# Editing a nanobody against a plasmid stabilization protein

The target is a plasmid stabilization system protein from Alphaproteobacteria. The site is mostly helical, with hydrophobic side chains set among charged and polar ones.

Target sequence: MTYRIIFSPEAEEDLIGIYRFVSQRSGRDLALGYVQRIEAYCRGFATFPKRGTCRDDLAPNTRLVGFERRVMIAFHIDGDLVVFDRILYGGRSLDRLSDDED

Starting nanobody: QVQLVESGGGLVQAGGSLRLSCAASGFTFDIYGRAWYRQAPGKQRELVAAIILREFQIYADFVKGRFTISRGNAKNTVYLQMNSLSVEDTAVYYCATPNATSGGKPSEYWGQGTQVTVSS

Modelled complex:
């Protein structure tokens, strides 16, 4: 079974934010390579998406997976969709998911 | 195996335009991340433009609004529209993307390149 990959608006903003942050510190080429690897990793969930740790305590059906030690990816599976909810960098806490992002 | 094929290069006079295409084939999923690099003789390969996610575009500073990266209607095709070309844009242009294979670590793929030559 192949799942469709969806990035939430929040996850898109997260990934763009990682690009901007890393670009300022390490240059555009390094930042692009890094965020391209993160996006490609997420899109690889189209097969075998049931990975990571279940964290229903954070939100229903939420799973967490780490990428290259500095990225925490929050996602959920809804039918044939894999929806990426957040992509957090540099040890950003999940308790900040509720920060005034409304 | 994923193949990336660039096309659309050629000889053009300064001030002119070219549109490069990068077509991807031989993979099990659509590839969304794509980048254009260029390499002039004796110089290091440098980023020109990239697209990530659905529509987020990244450009090198030297582009100065002259180039536009976009997705095509054809499956897994990305374009680079190059306007107001100058002799300094003469280079081999390469398309690159990480491979988003099923469950595996991303890896990087490169095309063979297409020559762009700008005459004054």
């Amino acid at each position: 079974m192949t799942y469709r990959i969806i990035f939430s608006p929040e996850a898109e903003e997260d990934l763009i934010g990682i690009y901007r942050f890393v670009s300022q510190r390490s240059g555009r080429d390094l930042a692009l390579g890094y965020v391209q690897r993160i996006e490609a990793y997420c899109r690889g969930f189209a097969t075998f998406p049931k990975r990571g740790t279940c964290r229903d305590d954070l939100a229903p059906n939420t799973r967490l997976v780490g990428f290259e030690r500095r990225v925490m990816i929050a996602f959920h599976i809804d039918g044939d969709l894999v929806v990426f909810d957040r992509i957090l960098y540099g040890g950003r806490s999940l308790d900040r998911l509720s920060d005034d992002e409304d | 195996q994923v193949q990336l094929v660039e096309s659309g290069g050629g000889l053009v006079q300064a001030g002119g335009s070219l549109r490069l295409s990068c077509a991807a084939s031989g993979f099990t999923f659509d590839i969304y991340g794509r980048a254009w690099y260029r390499q002039a003789p004796g110089k290091q390969r440098e980023l020109v433009a990239a697209i990530i996610l659905r529509e987020f575009q990244i450009y090198a500073d030297f582009v100065k609004g002259r180039f536009t990266i976009s997705r095509g209607n054809a499956k897994n095709t990305v374009y680079l529209q190059m306007n107001s070309l100058s002799v300094e844009d003469t280079a081999v242009y390469y398309c690159a993307t990480p491979n988003a294979t099923s469950g595996g670590k991303p890896s990087e793929y490169w095309g063979q390149g297409t020559q762009v030559t700008v005459s004054s």

Every structure and outcome here is a computed prediction, untested by experiment. Numbering runs sequentially along each chain, without an antibody scheme. Each round edits the current lead, meaning the best design so far.

## CDR2 and the surrounding loops

Q: Compared with the starting design, does I52N+R54N improve binding?

A: No, predicted binding declines sharply. In CDR2, the binder's Ile52 brushes the target's Leu32, Val35, Gln36 and Glu39, while its Arg54 just reaches target Glu12. The variant cannot be placed reliably. A polar amide may suit the leucine and valine poorly, but the two edits cannot be separated.

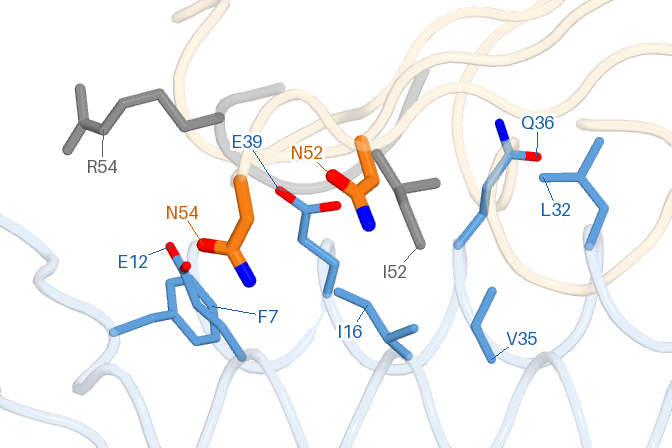
I52N+R54N overlaid on the earlier pose near target Glu12, Leu32 and Val35, with old side chains gray, new ones orange and target residues blue. Only one of the repeated predictions is pictured each time, with dashes for its possible hydrogen bonds; the text goes by what most predictions agree on, which may be fewer bonds.

Q: Is I52R+G103Q an upgrade over the current lead?

A: No, it is a large predicted downgrade, again without a dependable pose. The binder's Gly103, in CDR3, only grazes target Arg51. Both rounds make binder position 52 polar, hinting that its hydrophobic character matters despite its light contacts.

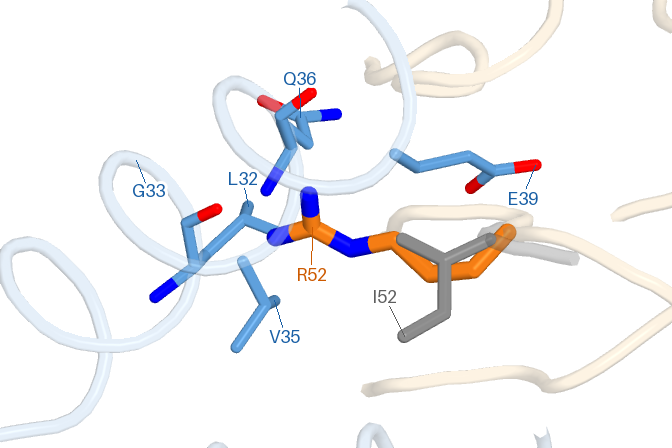
I52R overlaid on the earlier pose, beside target Leu32, Val35, Gln36 and Glu39.

Q: Does binding rise after Y32D+F56E?

A: No, it is predicted to fall steeply. The binder's Tyr32 rests against target Arg43, and its Phe56 against target Ile16 and Tyr19. With acids replacing both rings, no convincing pose emerges. Although target arginines lie nearby, complementary charge apparently cannot replace the broad packing surfaces of the rings.

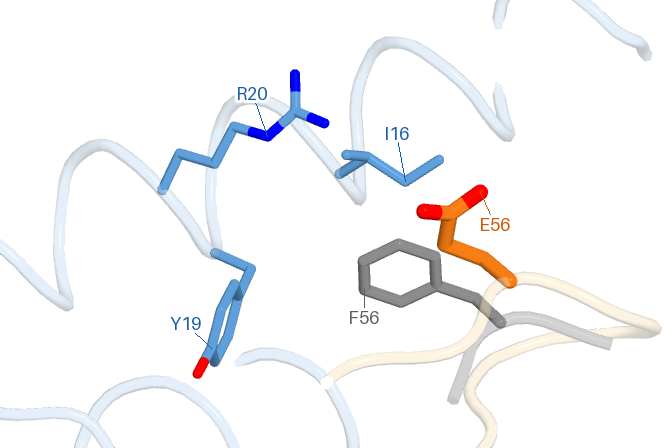
F56E beside target Ile16, Tyr19 and Arg20.

Q: Would L53F+R54K bind better or worse than the current lead?

A: Far worse, by prediction. The binder's Leu53 nestles among target Phe7, Glu12, Leu15 and Ile16, and its backbone hydrogen-bonds to target Glu39. The variant has no trustworthy placement. Since lysine preserves arginine's charge, the likelier problem is a rigid phenyl ring crowding this pocket.

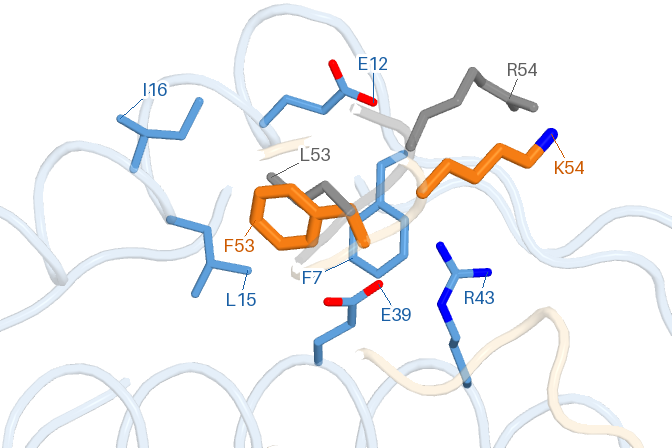
L53F+R54K overlaid on the earlier pose, among target Phe7, Glu12, Leu15 and Ile16.

## Contacts across the three loops

Q: Suppose Y32W+Y59D were present. Would this be a poorer binder?

A: No, it is expected to be about as good. The binder's Trp32 still lies against target Arg43, and its Asp59 keeps the backbone hydrogen bond to target Arg28, which needs no particular side chain. Elsewhere, binder Ile52 gains packing with target Val35, while binder Phe56 and Pro98 lose theirs with target Tyr19 and Ala40, respectively. Ties are not carried forward.

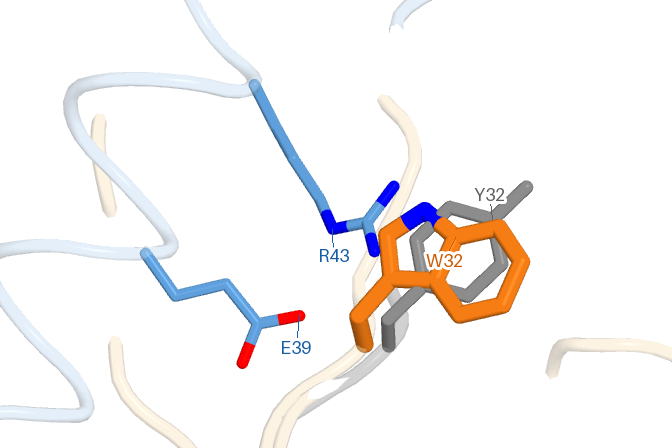
Y32W beside target Glu39 and Arg43.

Q: Is K105S likely to reinforce the interaction?

A: No, the prediction leaves it as is. Neither lysine nor serine at this CDR3 position makes lasting contact with the target, which probably explains the indifference. Binder Pro98 loses its packing with target Ala40 at no evident cost.

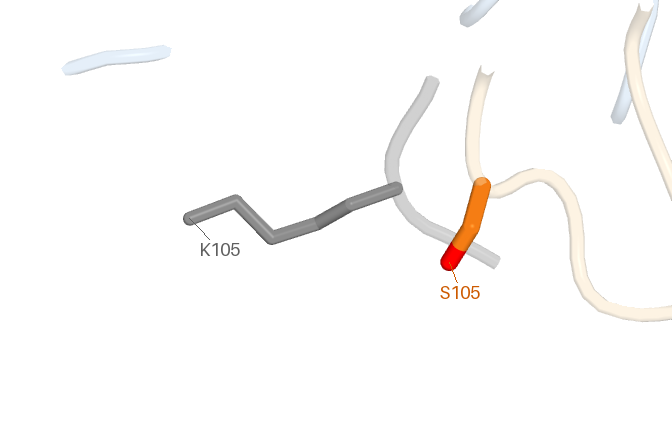
K105S, with no target residue close enough to draw.

Q: Does A100V improve binding over the current lead?

A: No, computed binding is on a par. The binder's Ala100 sits against target Ala40, whereas the larger valine finds no consistent contact. That small contact therefore seems dispensable here.

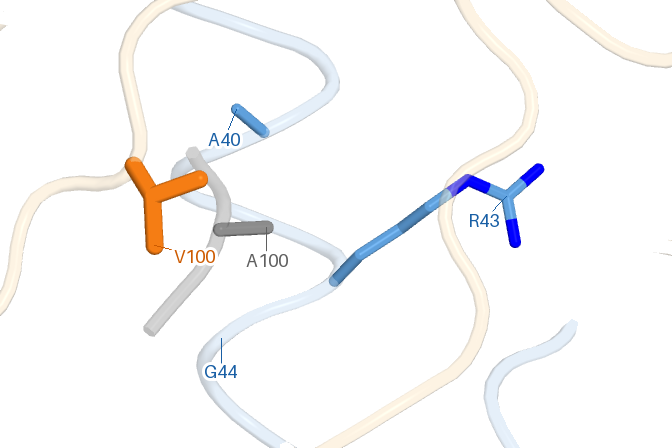
A100V near target Ala40, Arg43 and Gly44.

Q: Is R34S an upgrade for binding?

A: No, it is a predicted downgrade. Arginine and serine at this CDR1 position both merely skim target Gln36, and binder Ile52 even gains packing with target Val35. The contacts do not explain the decline.

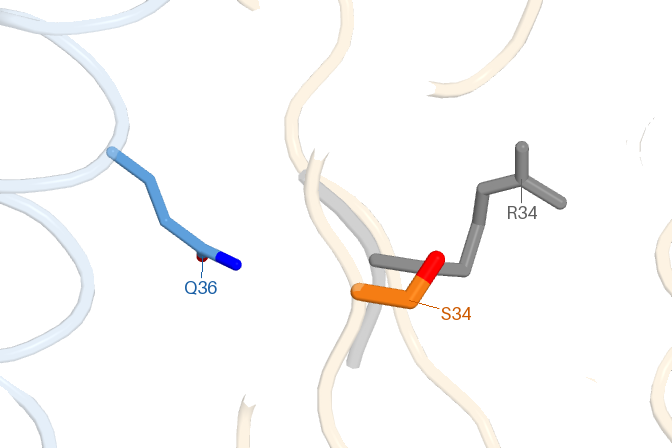
R34S beside target Gln36.

## The pocket around target Leu15

Q: Does binding rise with R34I+L53G?

A: No, modelled binding falls. Neither new residue holds a contact, so the binder loses both Leu53's packing and its backbone bond to target Glu39. The nanobody shifts, bringing its Ile52 against target Tyr19 and Leu32. Emptying the pocket plausibly hurts, but replacing binder Arg34 alone is also costly in the previous round.

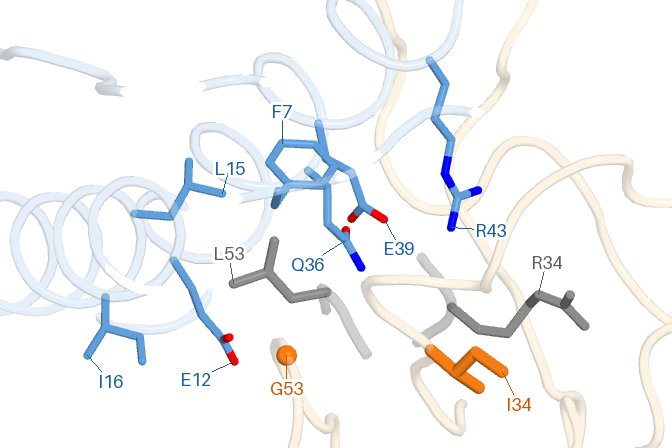
R34I+L53G near target Phe7, Leu15, Ile16, Gln36 and Glu39.

Q: Would L53R bind better or worse than the current lead?

A: Much worse in the prediction, with no reliable pose. This edit isolates binder position 53. Arginine might seem a match for target Glu12 or Glu39, but it brings length and charge to where leucine meets target Phe7, Leu15 and Ile16. Taken with the phenylalanine and glycine variants, this suggests a pocket suited to a medium-sized hydrophobic side chain.

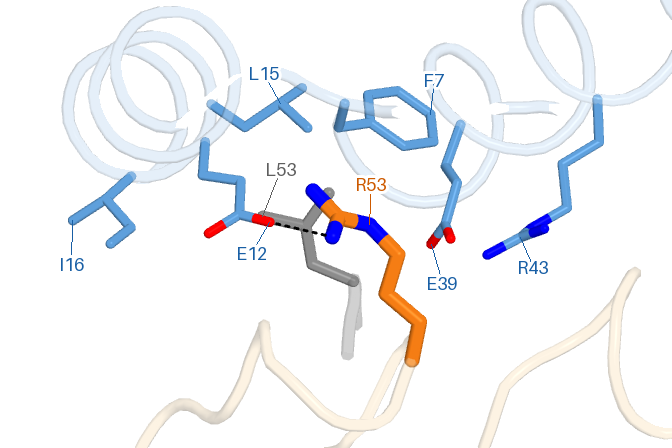
L53R among target Phe7, Glu12, Leu15, Ile16 and Glu39.

## Along the helix bearing target Ala40

Q: Suppose F29Y+S102A+G103L were present. Would the binder be poorer?

A: Yes, it is predicted to be poorer. In the current lead, binder Phe29 leans on target Ala46, and binder Ser102 packs against and hydrogen-bonds to target Thr47. Alanine lacks serine's hydroxyl, and leucine in place of glycine may restrict the loop. The variant's pose is uncertain, so the cause remains open.

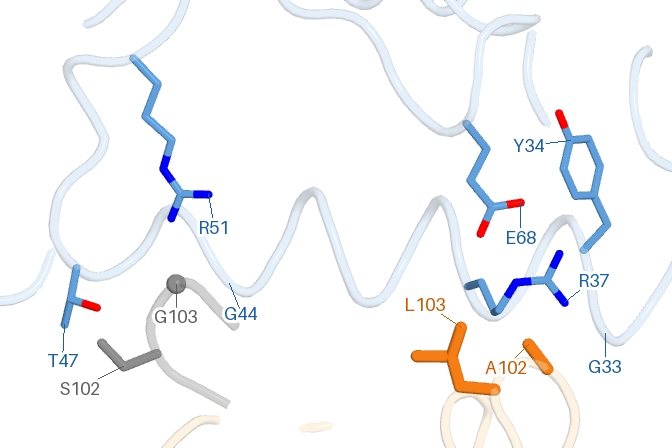
S102A+G103L overlaid on the earlier pose, near target Gly44, Thr47 and Arg51.

Q: Is R54S+A100V+P106I likely to reinforce the interaction?

A: Yes, it is predicted to be reinforced, and this variant becomes the current lead. At binder position 106, proline touches target Arg37 and Ala40, while isoleucine keeps the arginine and reaches target Tyr41. Binder Val100 now holds the contact with target Ala40, and binder Ser54 only grazes target Glu12, as arginine does. Hydrophobic packing against the tyrosine is a plausible source of the gain, since A100V alone is neutral, but P106I is never tested separately.

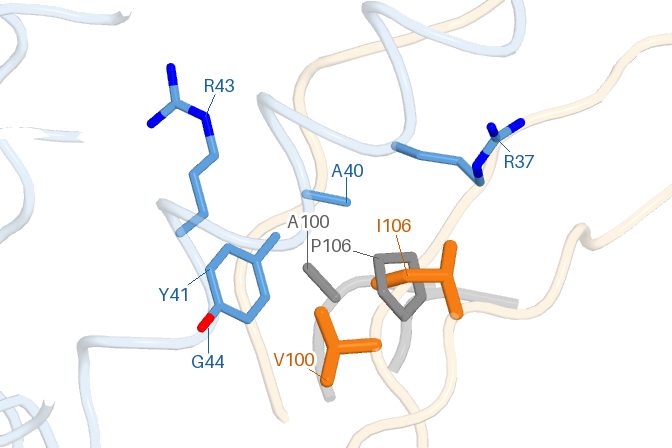
A100V+P106I beside target Arg37, Ala40 and Tyr41.

Q: Does F56Y+P98V improve binding over this new lead?

A: Yes, predicted binding improves, and both edits are kept. The binder's Tyr56 stays against target Ile16 and trades packing with target Tyr19 for a hydrogen bond to target Arg20. The binder's Val98 retains proline's contact with target Gln36 and adds target Arg37. The new hydroxyl, the wider packing or both could be responsible.

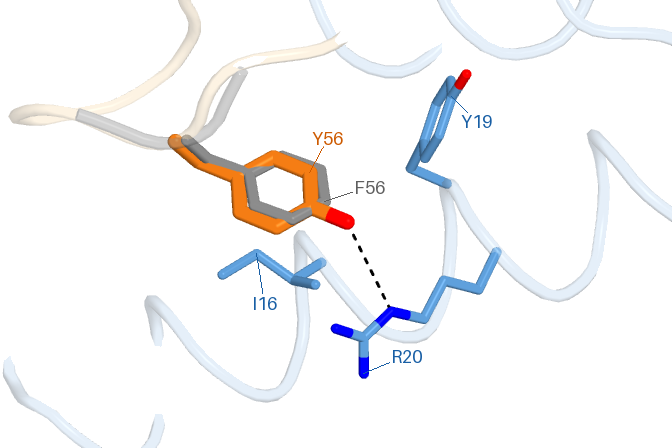
F56Y beside target Ile16, Tyr19 and Arg20.

Q: Is G33N an upgrade over the current lead?

A: Yes, it is a predicted upgrade and is carried forward. The binder's Gly33 has no persistent contact, whereas asparagine packs against target Gln36 and hydrogen-bonds to it. Amides can both donate and accept hydrogen bonds, which probably makes them good partners. Meanwhile, binder Leu53 gains packing with target Glu39, and binder Ile52 loses it with target Val35.

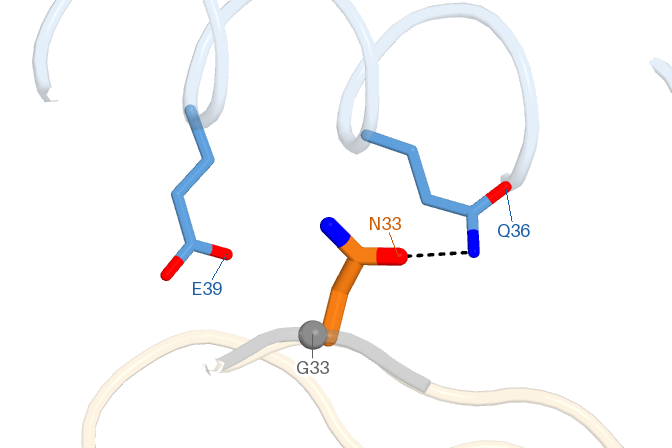
G33N beside target Gln36 and Glu39.

## The surface around target Glu12

Q: Does binding rise after S54R+Y56F?

A: No, predicted binding stays flat, and the current lead stands. By now, binder Ser54 hydrogen-bonds to target Glu12, and binder Tyr56 again touches target Tyr19. Restoring the original residues removes the bonds to target Glu12 and Arg20 but preserves ring packing against target Ile16 and Tyr19. Those bonds may add little, which hints that P98V matters more than F56Y in their shared round.

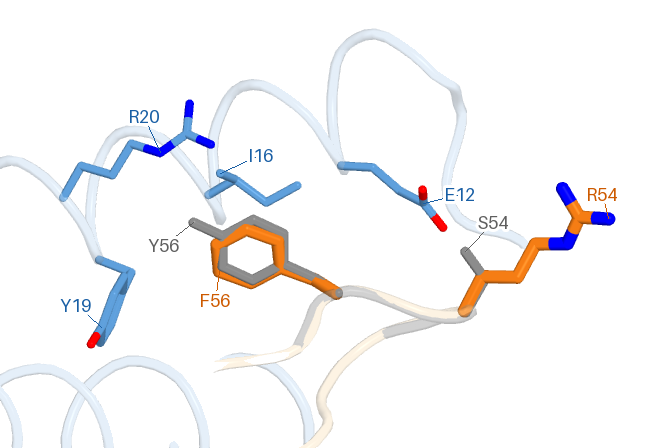
S54R+Y56F near target Glu12, Ile16, Tyr19 and Arg20.

Q: Would Y32R+L53Y+V98Q bind better or worse than the current lead?

A: Far worse, as modelled, and the pose moves. Binder Arg32 forms a salt bridge with target Glu12 in place of tyrosine's packing on target Arg43. Binder Tyr53 keeps only target Leu15 and Ile16, losing the backbone bond, and binder Gln98 loses target Arg37. The binder's Phe29 also leaves target Ala46 and Thr47, and its Asn33 no longer bonds to target Gln36. New packing against target Arg20 and Arg28 does not compensate. An oversized ring in the pocket may be displacing the nanobody, though any of the edits could contribute.

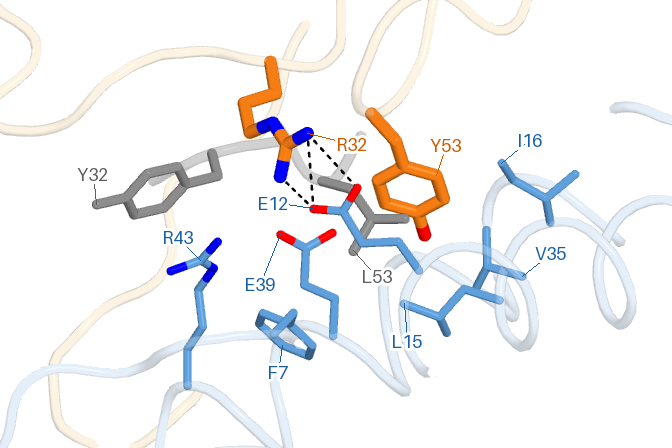
Y32R+L53Y near target Glu12, Leu15, Ile16, Glu39 and Arg43.

## The whole interface

The best design carries G33N+R54S+F56Y+P98V+A100V+P106I. Its predicted binding is far better than the starting design's, and its interface is modelled with confidence.

Final nanobody: QVQLVESGGGLVQAGGSLRLSCAASGFTFDIYNRAWYRQAPGKQRELVAAIILSEYQIYADFVKGRFTISRGNAKNTVYLQMNSLSVEDTAVYYCATVNVTSGGKISEYWGQGTQVTVSS

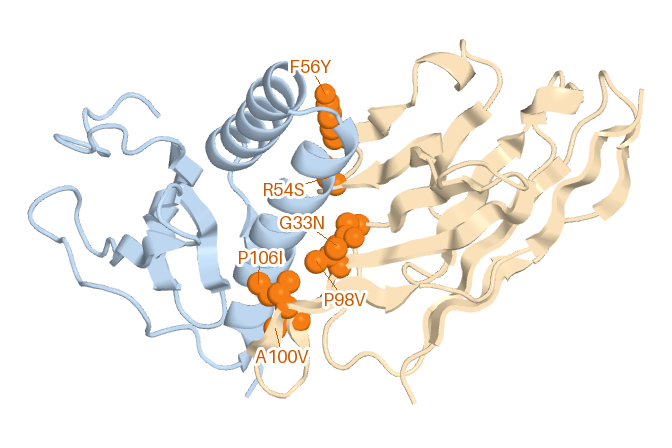
The final complex, with the target pale blue, the binder pale orange and side chains that differ from the start as orange spheres.

The predictions favor leucine at binder position 53, filling the pocket of target Phe7, Leu15 and Ile16 while its backbone bonds to target Glu39. They favor aromatic rings on either side: tyrosine or tryptophan at binder position 32 against target Arg43, and phenylalanine or tyrosine at 56 against target Ile16 and Tyr19.

Along the helix from target Gln36 to Thr47, they favor an asparagine at binder position 33 and branched hydrophobic side chains at 98 and 106, although the latter two improve the design only in combined edits. Binder Phe29 covers the far end of this helix. In the framework, binder Leu47 and Ala50 meet target Leu32, and binder Asp61 pairs with target Arg28.

The predictions argue for keeping binder Arg34, and against polar residues at 52, acids at 32 and 56 together, and charged, aromatic or absent side chains at 53. An extra hydrogen bond or salt bridge appears useful only in some places, and only while this packing is preserved.